A lone tryptophan sits among the helices, strands and loops that form the binding site on this target, a DUF3846 domain-containing protein from Actinomycetes. Its partner here is a 71-residue minibinder. The structures and the effects on binding described below all come from computer prediction, and none has been measured in a laboratory.

The target sequence is: MNDLAGMQAAVGGYIQAIDLGPIASTFFVNEEGKITREPVNRRATLMWWLLNPSAVHMDVIVGPALLVGAPDEVGNSTDVPQDVTKLLFETKSYKAEFQTYDDSHRFYGNQRRFEDYFEAINHALGKAESWTAVQRCRVVPAED

The starting binder is: MIRAVLLEADDDPDYSREFLALVFAARFATFRLREARRRGASRRELRELRELARIFRRRFSRLLRRRRRRQ

In silico complex, binder last:
Amino acid sequence: MNDLAGMQAAVGGYIQAIDLGPIASTFFVNEEGKITREPVNRRATLMWWLLNPSAVHMDVIVGPALLVGAPDEVGNSTDVPQDVTKLLFETKSYKAEFQTYDDSHRFYGNQRRFEDYFEAINHALGKAESWTAVQRCRVVPAED
Amino acid sequence: MIRAVLLEADDDPDYSREFLALVFAARFATFRLREARRRGASRRELRELRELARIFRRRFSRLLRRRRRRQ
């Protein structure tokens, strides 16, 4: 059984699903949130843009956003993957790392640390955009 | 019940308005860059449009940092 009523209550109305395929997850949001002028959801928007670059600066998530795991083969929602909850909600310190086109075997870091994943990823994406040699960037726990 | 995480929206309408305004400005700058590339615009015009996009990205980053200070 899908817990549709609980999800509708959490977002305050009928749900719209936003696929977060790379982390095997889904956001449920109120499909009428922009019509009712709900406030921007910064963390949900940044998470969505990270995983769906085509949405960057094209759309935003407003109002509460319920994160669940992607649906199983019969369509039921699943648990948020534990590595997602550990990285995004249970980690205290983060570092940005970069991989260049000319050295695809390792990531380079620096000494900067962030307490917030979304600050870290915003920094990483900004640096990767301005530095054309960067092929990939990532944000990982800083185990200092 | 499945393990889920509820992310609450920001409760600051001035921040939300500023966020949306910057998003729309960045969207428009991105559109201009894409159109200029399709037209085969000059190297000079492309450089100027890329710089404009960088300006909006930097302003967006500053807005995210201000969010932590607004209560």
């Amino acid at each position: 059984m899908n817990d549709l009523a609980g999800m509708q209550a959490a977002v305050g109305g009928y749900i719209q699903a936003i696929d977060l395929g790379p982390i095997a997850s889904t956001f449920f949001v109120n499909e009428e949130g922009k019509i009712t002028r709900e406030p921007v959801n910064r963390r949900a928007t940044l998470m969505w843009w990270l995983l769906n670059p085509s949405a960057v600066h094209m759309d935003v998530i407003v109002g509460p956003a319920l994160l669940v795991g992607a649906p199983d083969e019969v369509g039921n929602s699943t648990d948020v993957p534990q590595d997602v909850t550990k990285l995004l909600f249970e980690t205290k310190s983060y570092k940005a790392e970069f991989q260049t086109y000319d050295d695809s075997h390792r990531f380079y870091g620096n000494q900067r640390r962030f307490e917030d994943y979304f600050e870290a990823i915003n920094h990483a994406l900004g640096k990767a955009e301005s530095w054309t040699a960067v092929q990939r960037c990532r944000v990982v726990p800083a185990e200092d | 019940m499945i393990r889920a995480v509820l992310l609450e929206a920001d409760d600051d309408p001035d921040y939300s308005r500023e966020f949306l305004a910057l998003v729309f400005a960045a969207r428009f700058a991105t559109f201009r860059l894409r159109e200029a590339r399709r037209r085969g615009a000059s190297r000079r015009e492309l450089r100027e449009l890329r710089e404009l996009a960088r300006i909006f990205r930097r302003r967006f980053s500053r807005l995210l940092r201000r969010r932590r200070r607004r209560q």

In the starting model, the binder's short strand, V5 to L7, pairs with the target strand around A65 to L67. The binder's first helix lies over target V40, H57 and the tryptophan, W49, while its second helix runs past target R42, E119 and N122. Substitutions are always in the binder, and each variant is built on the running best.

Is R65Q expected to increase the affinity of the binder for the target? Yes, an increase is expected. On the second helix, R65 sits near target R112, putting like charges close together. Neutral Q65 makes no lasting contact, so the benefit probably comes from relieving repulsion. Salt bridges also appear from binder D10 to target R42 and from binder R67 to target E119, while binder F60 leaves target L46. R65Q is carried forward.

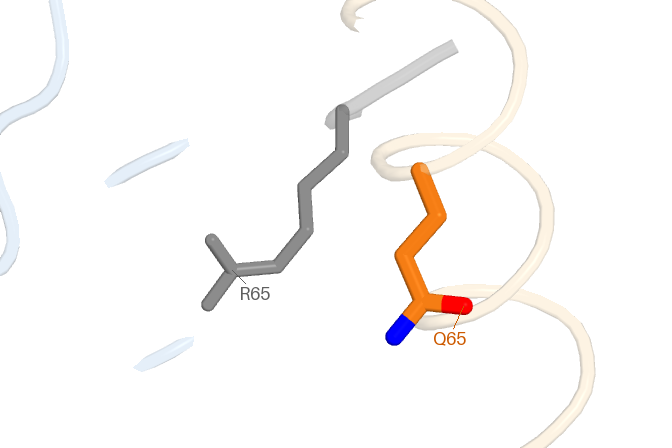
R65Q, with the old binder laid onto the new pose, the old side chain gray and the new one orange; target residues are blue in these close-ups, though none is near enough to appear here. Only one of the repeated predictions is pictured each time, with dashes for its possible hydrogen bonds; only those that persist from model to model count as bonds in the text.

Is the I2P variant predicted to be worse at binding than the running best? Yes, worse. In the binder's opening loop, I2 rests against target N2, V68, S77 and T78 and makes a backbone hydrogen bond to N2. Proline lacks an amide hydrogen and restricts the backbone, which may be costly in this setting, but the variant's placement is too uncertain to tell.

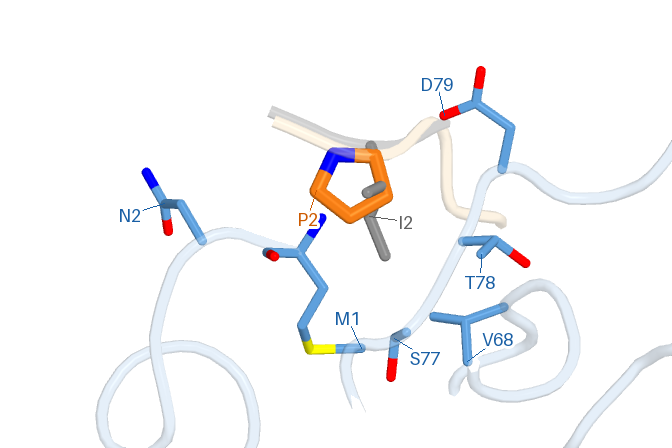
I2P with target N2, V68, S77 and T78.

True or false: in the model, S16T would cost the binder some of its binding to the target. True, binding is lost. S16, on the first helix, touches target R42, and T16 touches both R42 and V40. Farther away, the salt bridge from binder R67 to target E119 disappears. Threonine's branched side chain may suit this helical position less well, since the local contacts alone do not explain the loss.

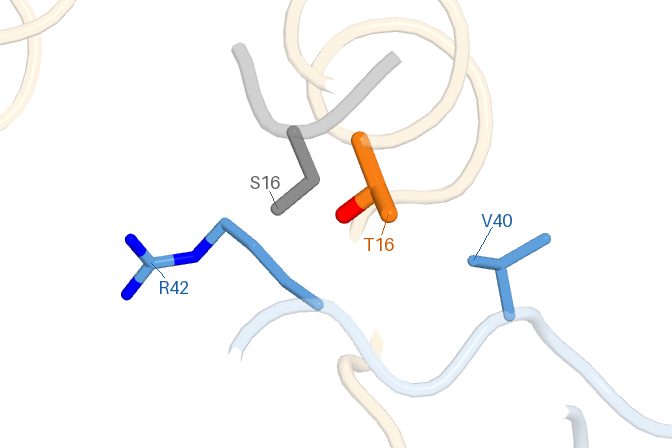
S16T beside target V40 and R42.

Compared with the running best, does L6A/A9W/L64Y have improved predicted binding? No, it declines sharply, and no dependable bound structure emerges. Alanine shortens the strand side chain lying on target L66. Tryptophan adds a large ring where A9 nestles among target P39, N41 and G63, and tyrosine enlarges the residue beside target E119. Lost packing and crowding are both plausible, and the three effects cannot be separated.

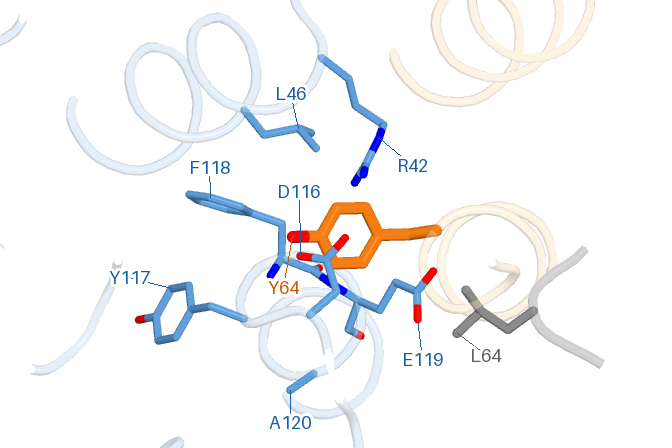
L64Y near target R42, L46 and E119, with the variant laid onto the earlier design's pose.

Is I2L/D10S/R68D expected to raise affinity? No; a decrease is expected, and the binder's position becomes unclear. Leucine reshapes the side chain against target V68, S77 and T78, while serine removes the charge that pairs with target R42. R68D should relieve repulsion from target R112, but any such benefit is not enough to rescue the combination.

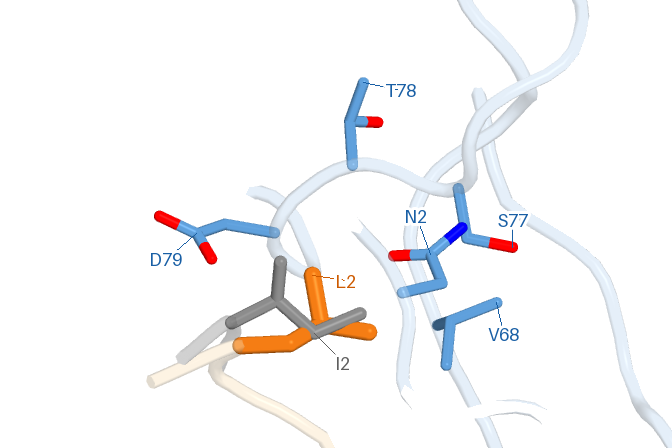
I2L among target N2, V68, S77 and T78.

Is L7M/F60Y/L64D modelled as worse at binding than the running best? Yes, much worse, with no reliable docking. L7 occupies a largely hydrophobic pocket formed by target F27, R43, A44 and F89, and methionine is a more flexible filler. F60Y adds a hydroxyl near target N122, and L64D puts an acid beside target E119. Repulsion there is a reasonable suspect, though it is not tested alone.

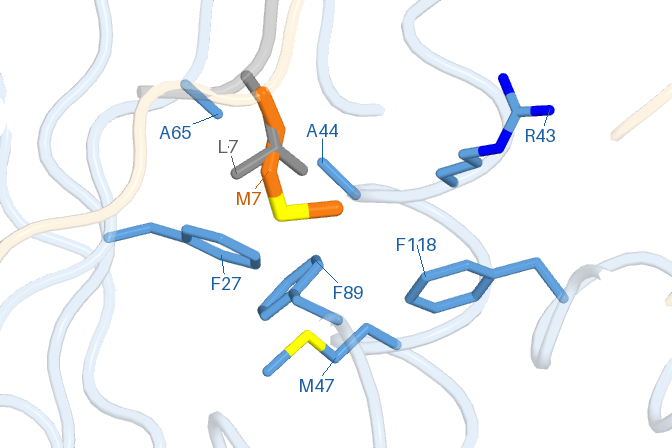
L7M with target F27, R43, A44 and F89.

True or false: L6S would cost the binder some predicted binding. True, binding is lost, and the model no longer settles on an arrangement. L6 lies against target L66 where the strands pair. Small, polar serine cannot cover a leucine in the same way, which suggests that this pairing relies on hydrophobic side chains as well as backbone hydrogen bonds.

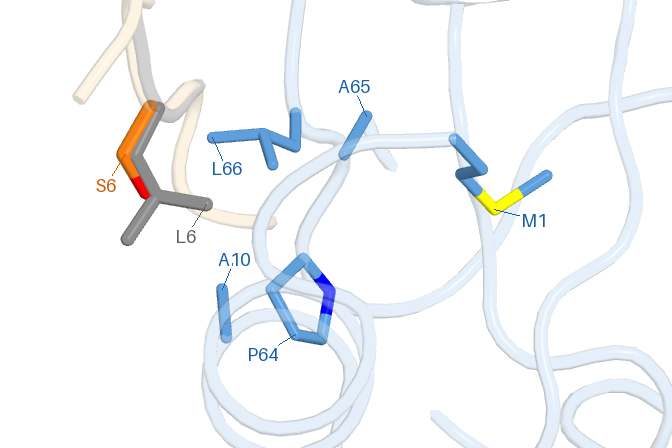
L6S near target P64, A65 and L66.

Does I2P/L7F/R57K improve on the running best in computed binding? Yes, binding improves. F7 keeps the backbone hydrogen bonds to target N41 and A65 and the contacts with F27, R43 and A44. It gives up target F89 but reaches M47, L67, L88 and F118, so the ring appears to fill the pocket more fully. K57 preserves the salt bridge to target E129 and also touches target H57, while P2 retains target S77 and T78.

Elsewhere, binder R27 gains a hydrogen bond to the backbone of target M58, and binder D10 loses its salt bridge. Since I2P alone was unfavorable, F7 is an attractive explanation for the gain, but no variant isolates it. All three substitutions are carried forward.

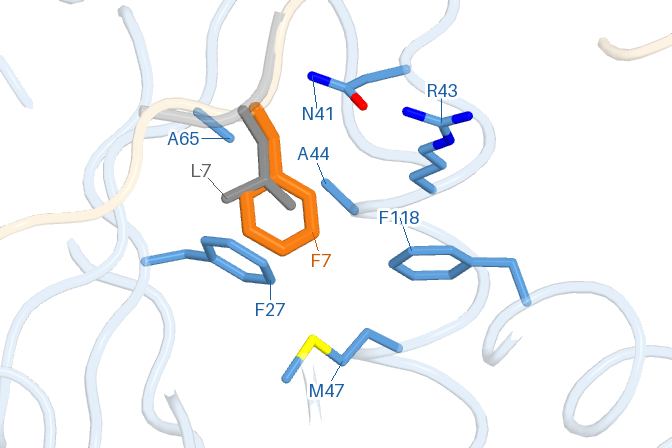
L7F surrounded by target F27, R43, A44, M47 and F118.

Is F19L expected to increase affinity? No; a large decrease is expected. From the first helix, F19 spreads across target V40, R42, T45 and V60. Leucine is also hydrophobic, but it is smaller and lacks a flat face, so it probably cannot span this patch. The variant has no trustworthy placement.

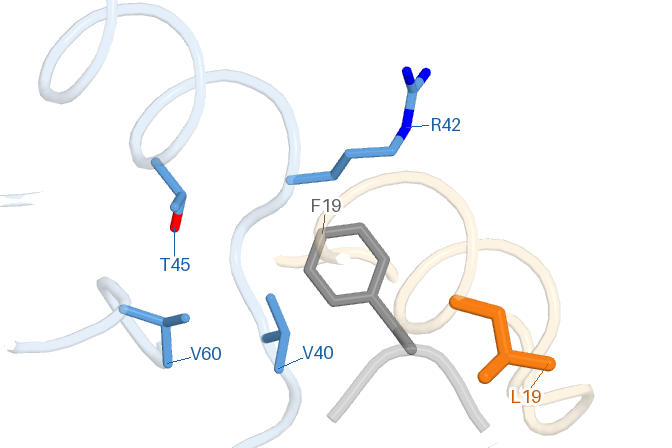
F19L facing target V40, R42, T45 and V60.

Is A9Q/L20W/R68Y predicted to bind worse than the running best? Yes, worse. Q9 keeps alanine's neighbors and adds target P64, and W20 extends from target V60 to K34 and V62. Y68, replacing an arginine with no stable partner, hydrogen bonds to target R42 and touches L46, F118 and E119. Even the salt bridge from binder D10 returns. These contacts do not account for the decline, and they show that a broader interface need not be predicted to bind better.

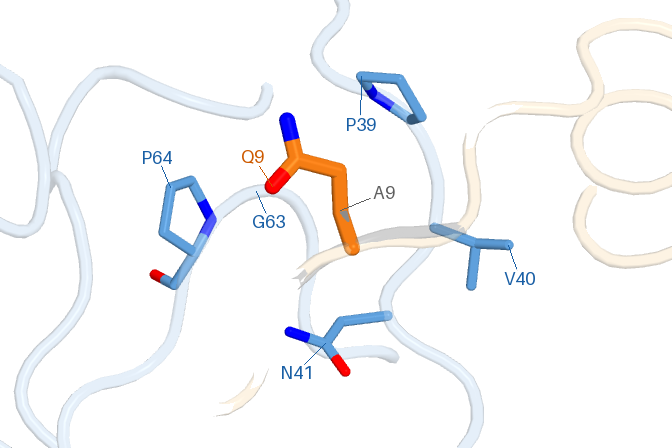
A9Q beside target P39, N41, G63 and P64.

True or false: S16T, made on the present running best, would cost some modelled binding. True, binding is lost. S16 now touches target P39 and V40 and hydrogen bonds to the V40 backbone. T16 only leans on V40, and binder R3 also loses a hydrogen bond to the backbone of target V80. With threonine unfavorable in two backgrounds, the unbranched serine seems the better fit.

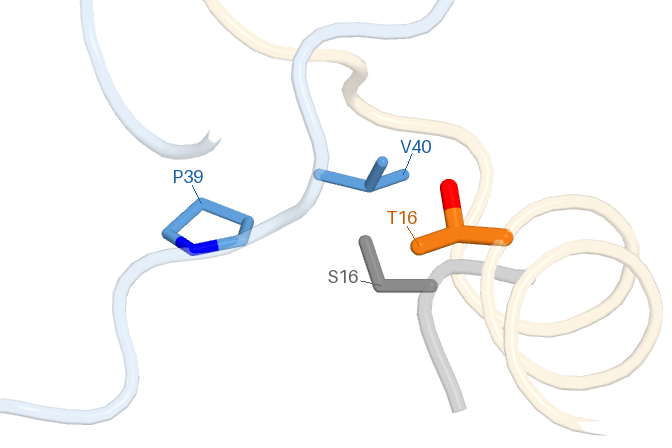
S16T next to target P39 and V40.

Compared with the running best, is R3V/L20D/A26Y predicted to bind better? No, binding falls steeply and the docking is unresolved. R3 lies along target D79 and hydrogen bonds with D79 and V80; valine could keep the backbone bonds but has neither the reach nor the polar tip. Aspartate puts a charge against hydrophobic target V60, and tyrosine adds bulk beside target H57. Any of these could contribute.

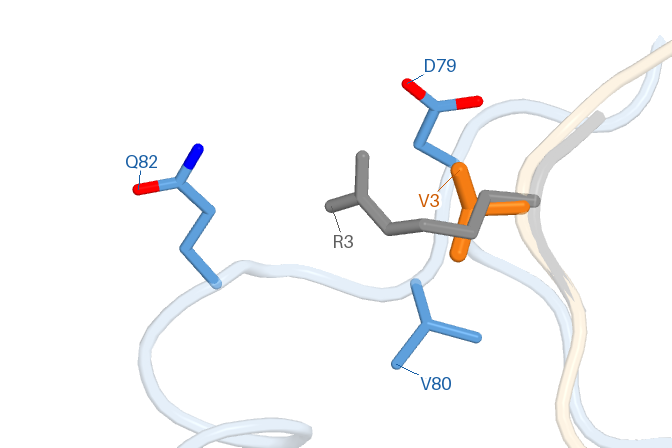
R3V with target D79, V80 and Q82.

Is F19L/F31S/K57R expected to strengthen binding? No; a decrease is expected. L19 holds only target V40, letting go of R42, T45 and V60. S31 gives up phenylalanine's contact with target M58, and R57 stays near target H57 without the salt bridge to E129. Binder V23 and A26 also leave target H57. The shrunken footprint of L19 agrees with the earlier F19L result, although the contacts do not explain why this combination suffers less.

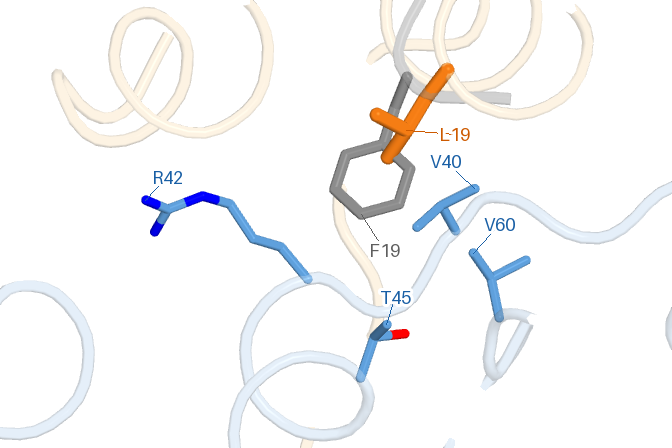
F19L shown with target V40, R42, T45 and V60.

Is S16L/R67W/R68H computed to be worse at binding than the running best? Yes, far worse, and the complex cannot be modelled with confidence. Neither arginine has a persistent target contact to lose, whereas leucine removes the hydroxyl of S16 and adds bulk against target P39 and V40. That fits a preference for serine, but the new rings on the second helix could also be responsible.

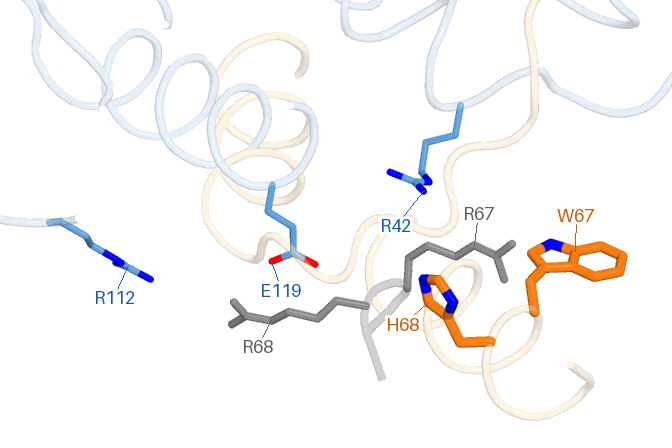
R67W and R68H near target R42, R112 and E119, with the variant laid onto the earlier design's pose.

True or false: F60I/R67H/R68Q would cost the binder some predicted binding. False; it gains a great deal. I60 keeps phenylalanine's contacts with target W49 and H57 using a smaller side chain. In place of the unengaged arginines, H67 meets target R42 and Q68 meets target E119. On the first helix, F19 trades target R42 and T45 for W49, and L20 adds target V40.

Less positive charge near target R42 and R112 may help, as may the repacking around W49. The credit belongs to the set, and all three substitutions are carried forward.

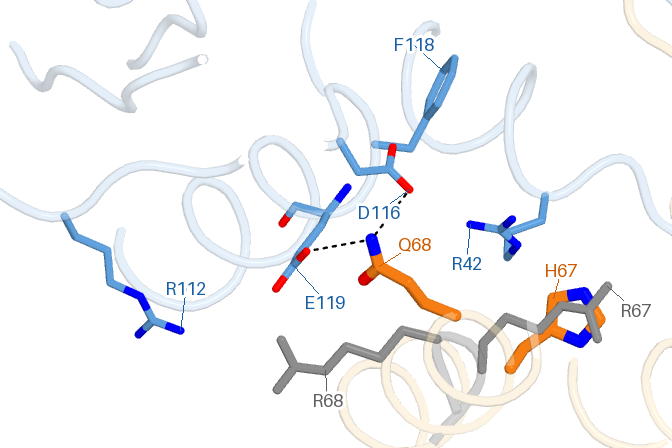
R67H and R68Q with target R42, R112 and E119.

Does D10S/L20W/R34F have improved predicted binding over the running best? No, it declines greatly, leaving no credible bound arrangement. D10 now hydrogen bonds with the backbone of target V40 and R42 and forms a salt bridge to R42, which serine cannot make. Tryptophan may crowd the spot where L20 meets target V40 and V60, while R34 only grazes target M58. D10S and L20W have each appeared in another unfavorable combination, but neither has been tested alone.

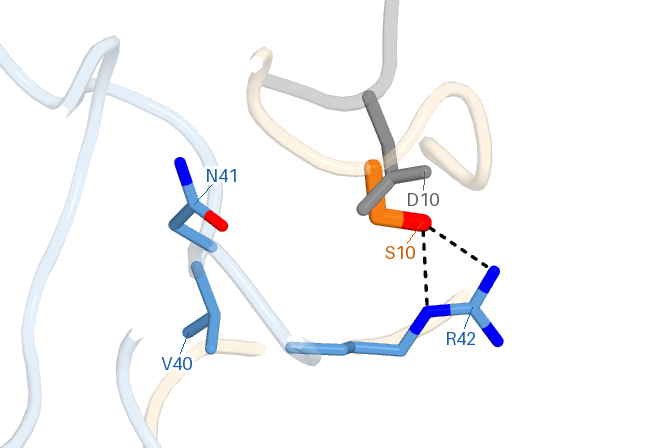
D10S beside target V40, N41 and R42.

Is S16T/F19L/Q65A expected to increase affinity? No; a large decrease is expected, and the binder's location is in doubt. Q65 merely brushes target N122. S16, however, hydrogen bonds to target V40, and F19 spans target V40, W49 and V60. S16T and F19L were each unfavorable alone, making them the likelier causes.

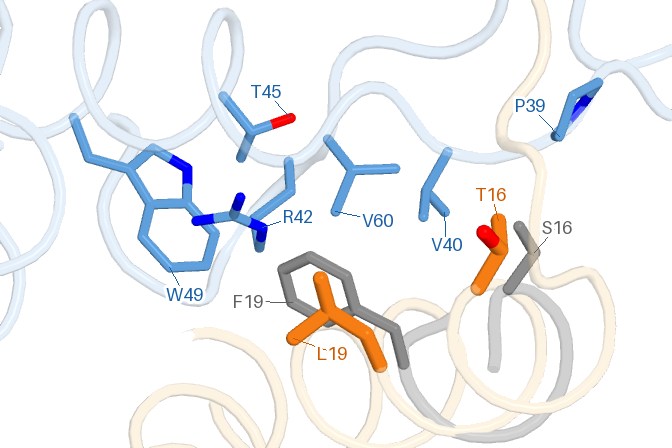
F19L and S16T near target P39, V40, W49 and V60, with the variant laid onto the earlier design's pose.

Is F19N/R27K/I60T predicted to be worse at binding than the running best? Yes, much worse, with no convincing fit to the target. Asparagine and threonine put smaller, polar side chains in place of two hydrophobic residues that contact target W49. Lysine keeps the charge of R27 but may not reproduce its hydrogen bond to the backbone of target M58. Stripping the hydrophobic cover from W49 is a plausible cause, though the substitutions are not separated.

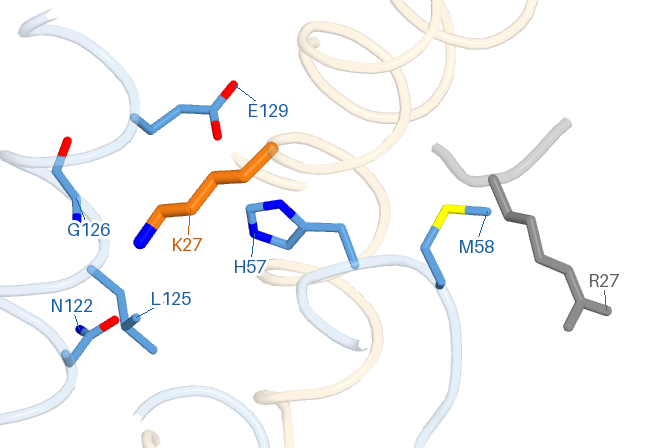
R27K near target H57 and M58, with the variant laid onto the earlier design's pose.

The best design overall carries I2P/L7F/R57K/F60I/R65Q/R67H/R68Q. It is predicted to bind far better than the starting binder, and its interface is modelled with confidence.

Its sequence is: MPRAVLFEADDDPDYSREFLALVFAARFATFRLREARRRGASRRELRELRELARIFKRRISRLLQRHQRRQ

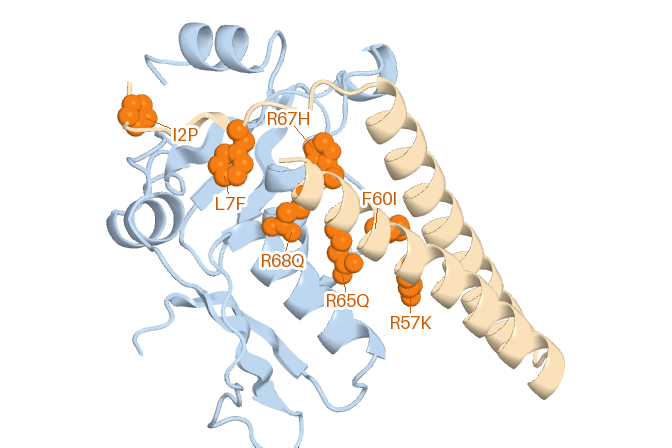
The whole final complex, with the target pale blue, the binder pale orange and the side chains that differ from the start shown as orange spheres.

The predictions favor a binder that pairs its strand with target A65 to L67, with leucine at binder position 6 covering target L66 and phenylalanine at position 7 filling the pocket of target F27, M47, L88 and F118. On the first helix, they favor the aromatic F19 across target V40, W49 and V60 and the small S16 beside the V40 backbone. The best model also has hydrophobic binder L20 and I60 around that patch, and salt bridges from binder R3, D10 and K57 to target D79, R42 and E129, although their individual value is untested.

At the end of the second helix, the predictions favor largely neutral, polar side chains, most clearly glutamine at position 65, where arginine had faced target R112. They disfavor serine at position 6, threonine at 16 and leucine at 19. On the weaker evidence of combined substitutions, they also argue against bulky residues at positions 9 and 20, and against acidic or polar replacements for the binder's hydrophobic contacts.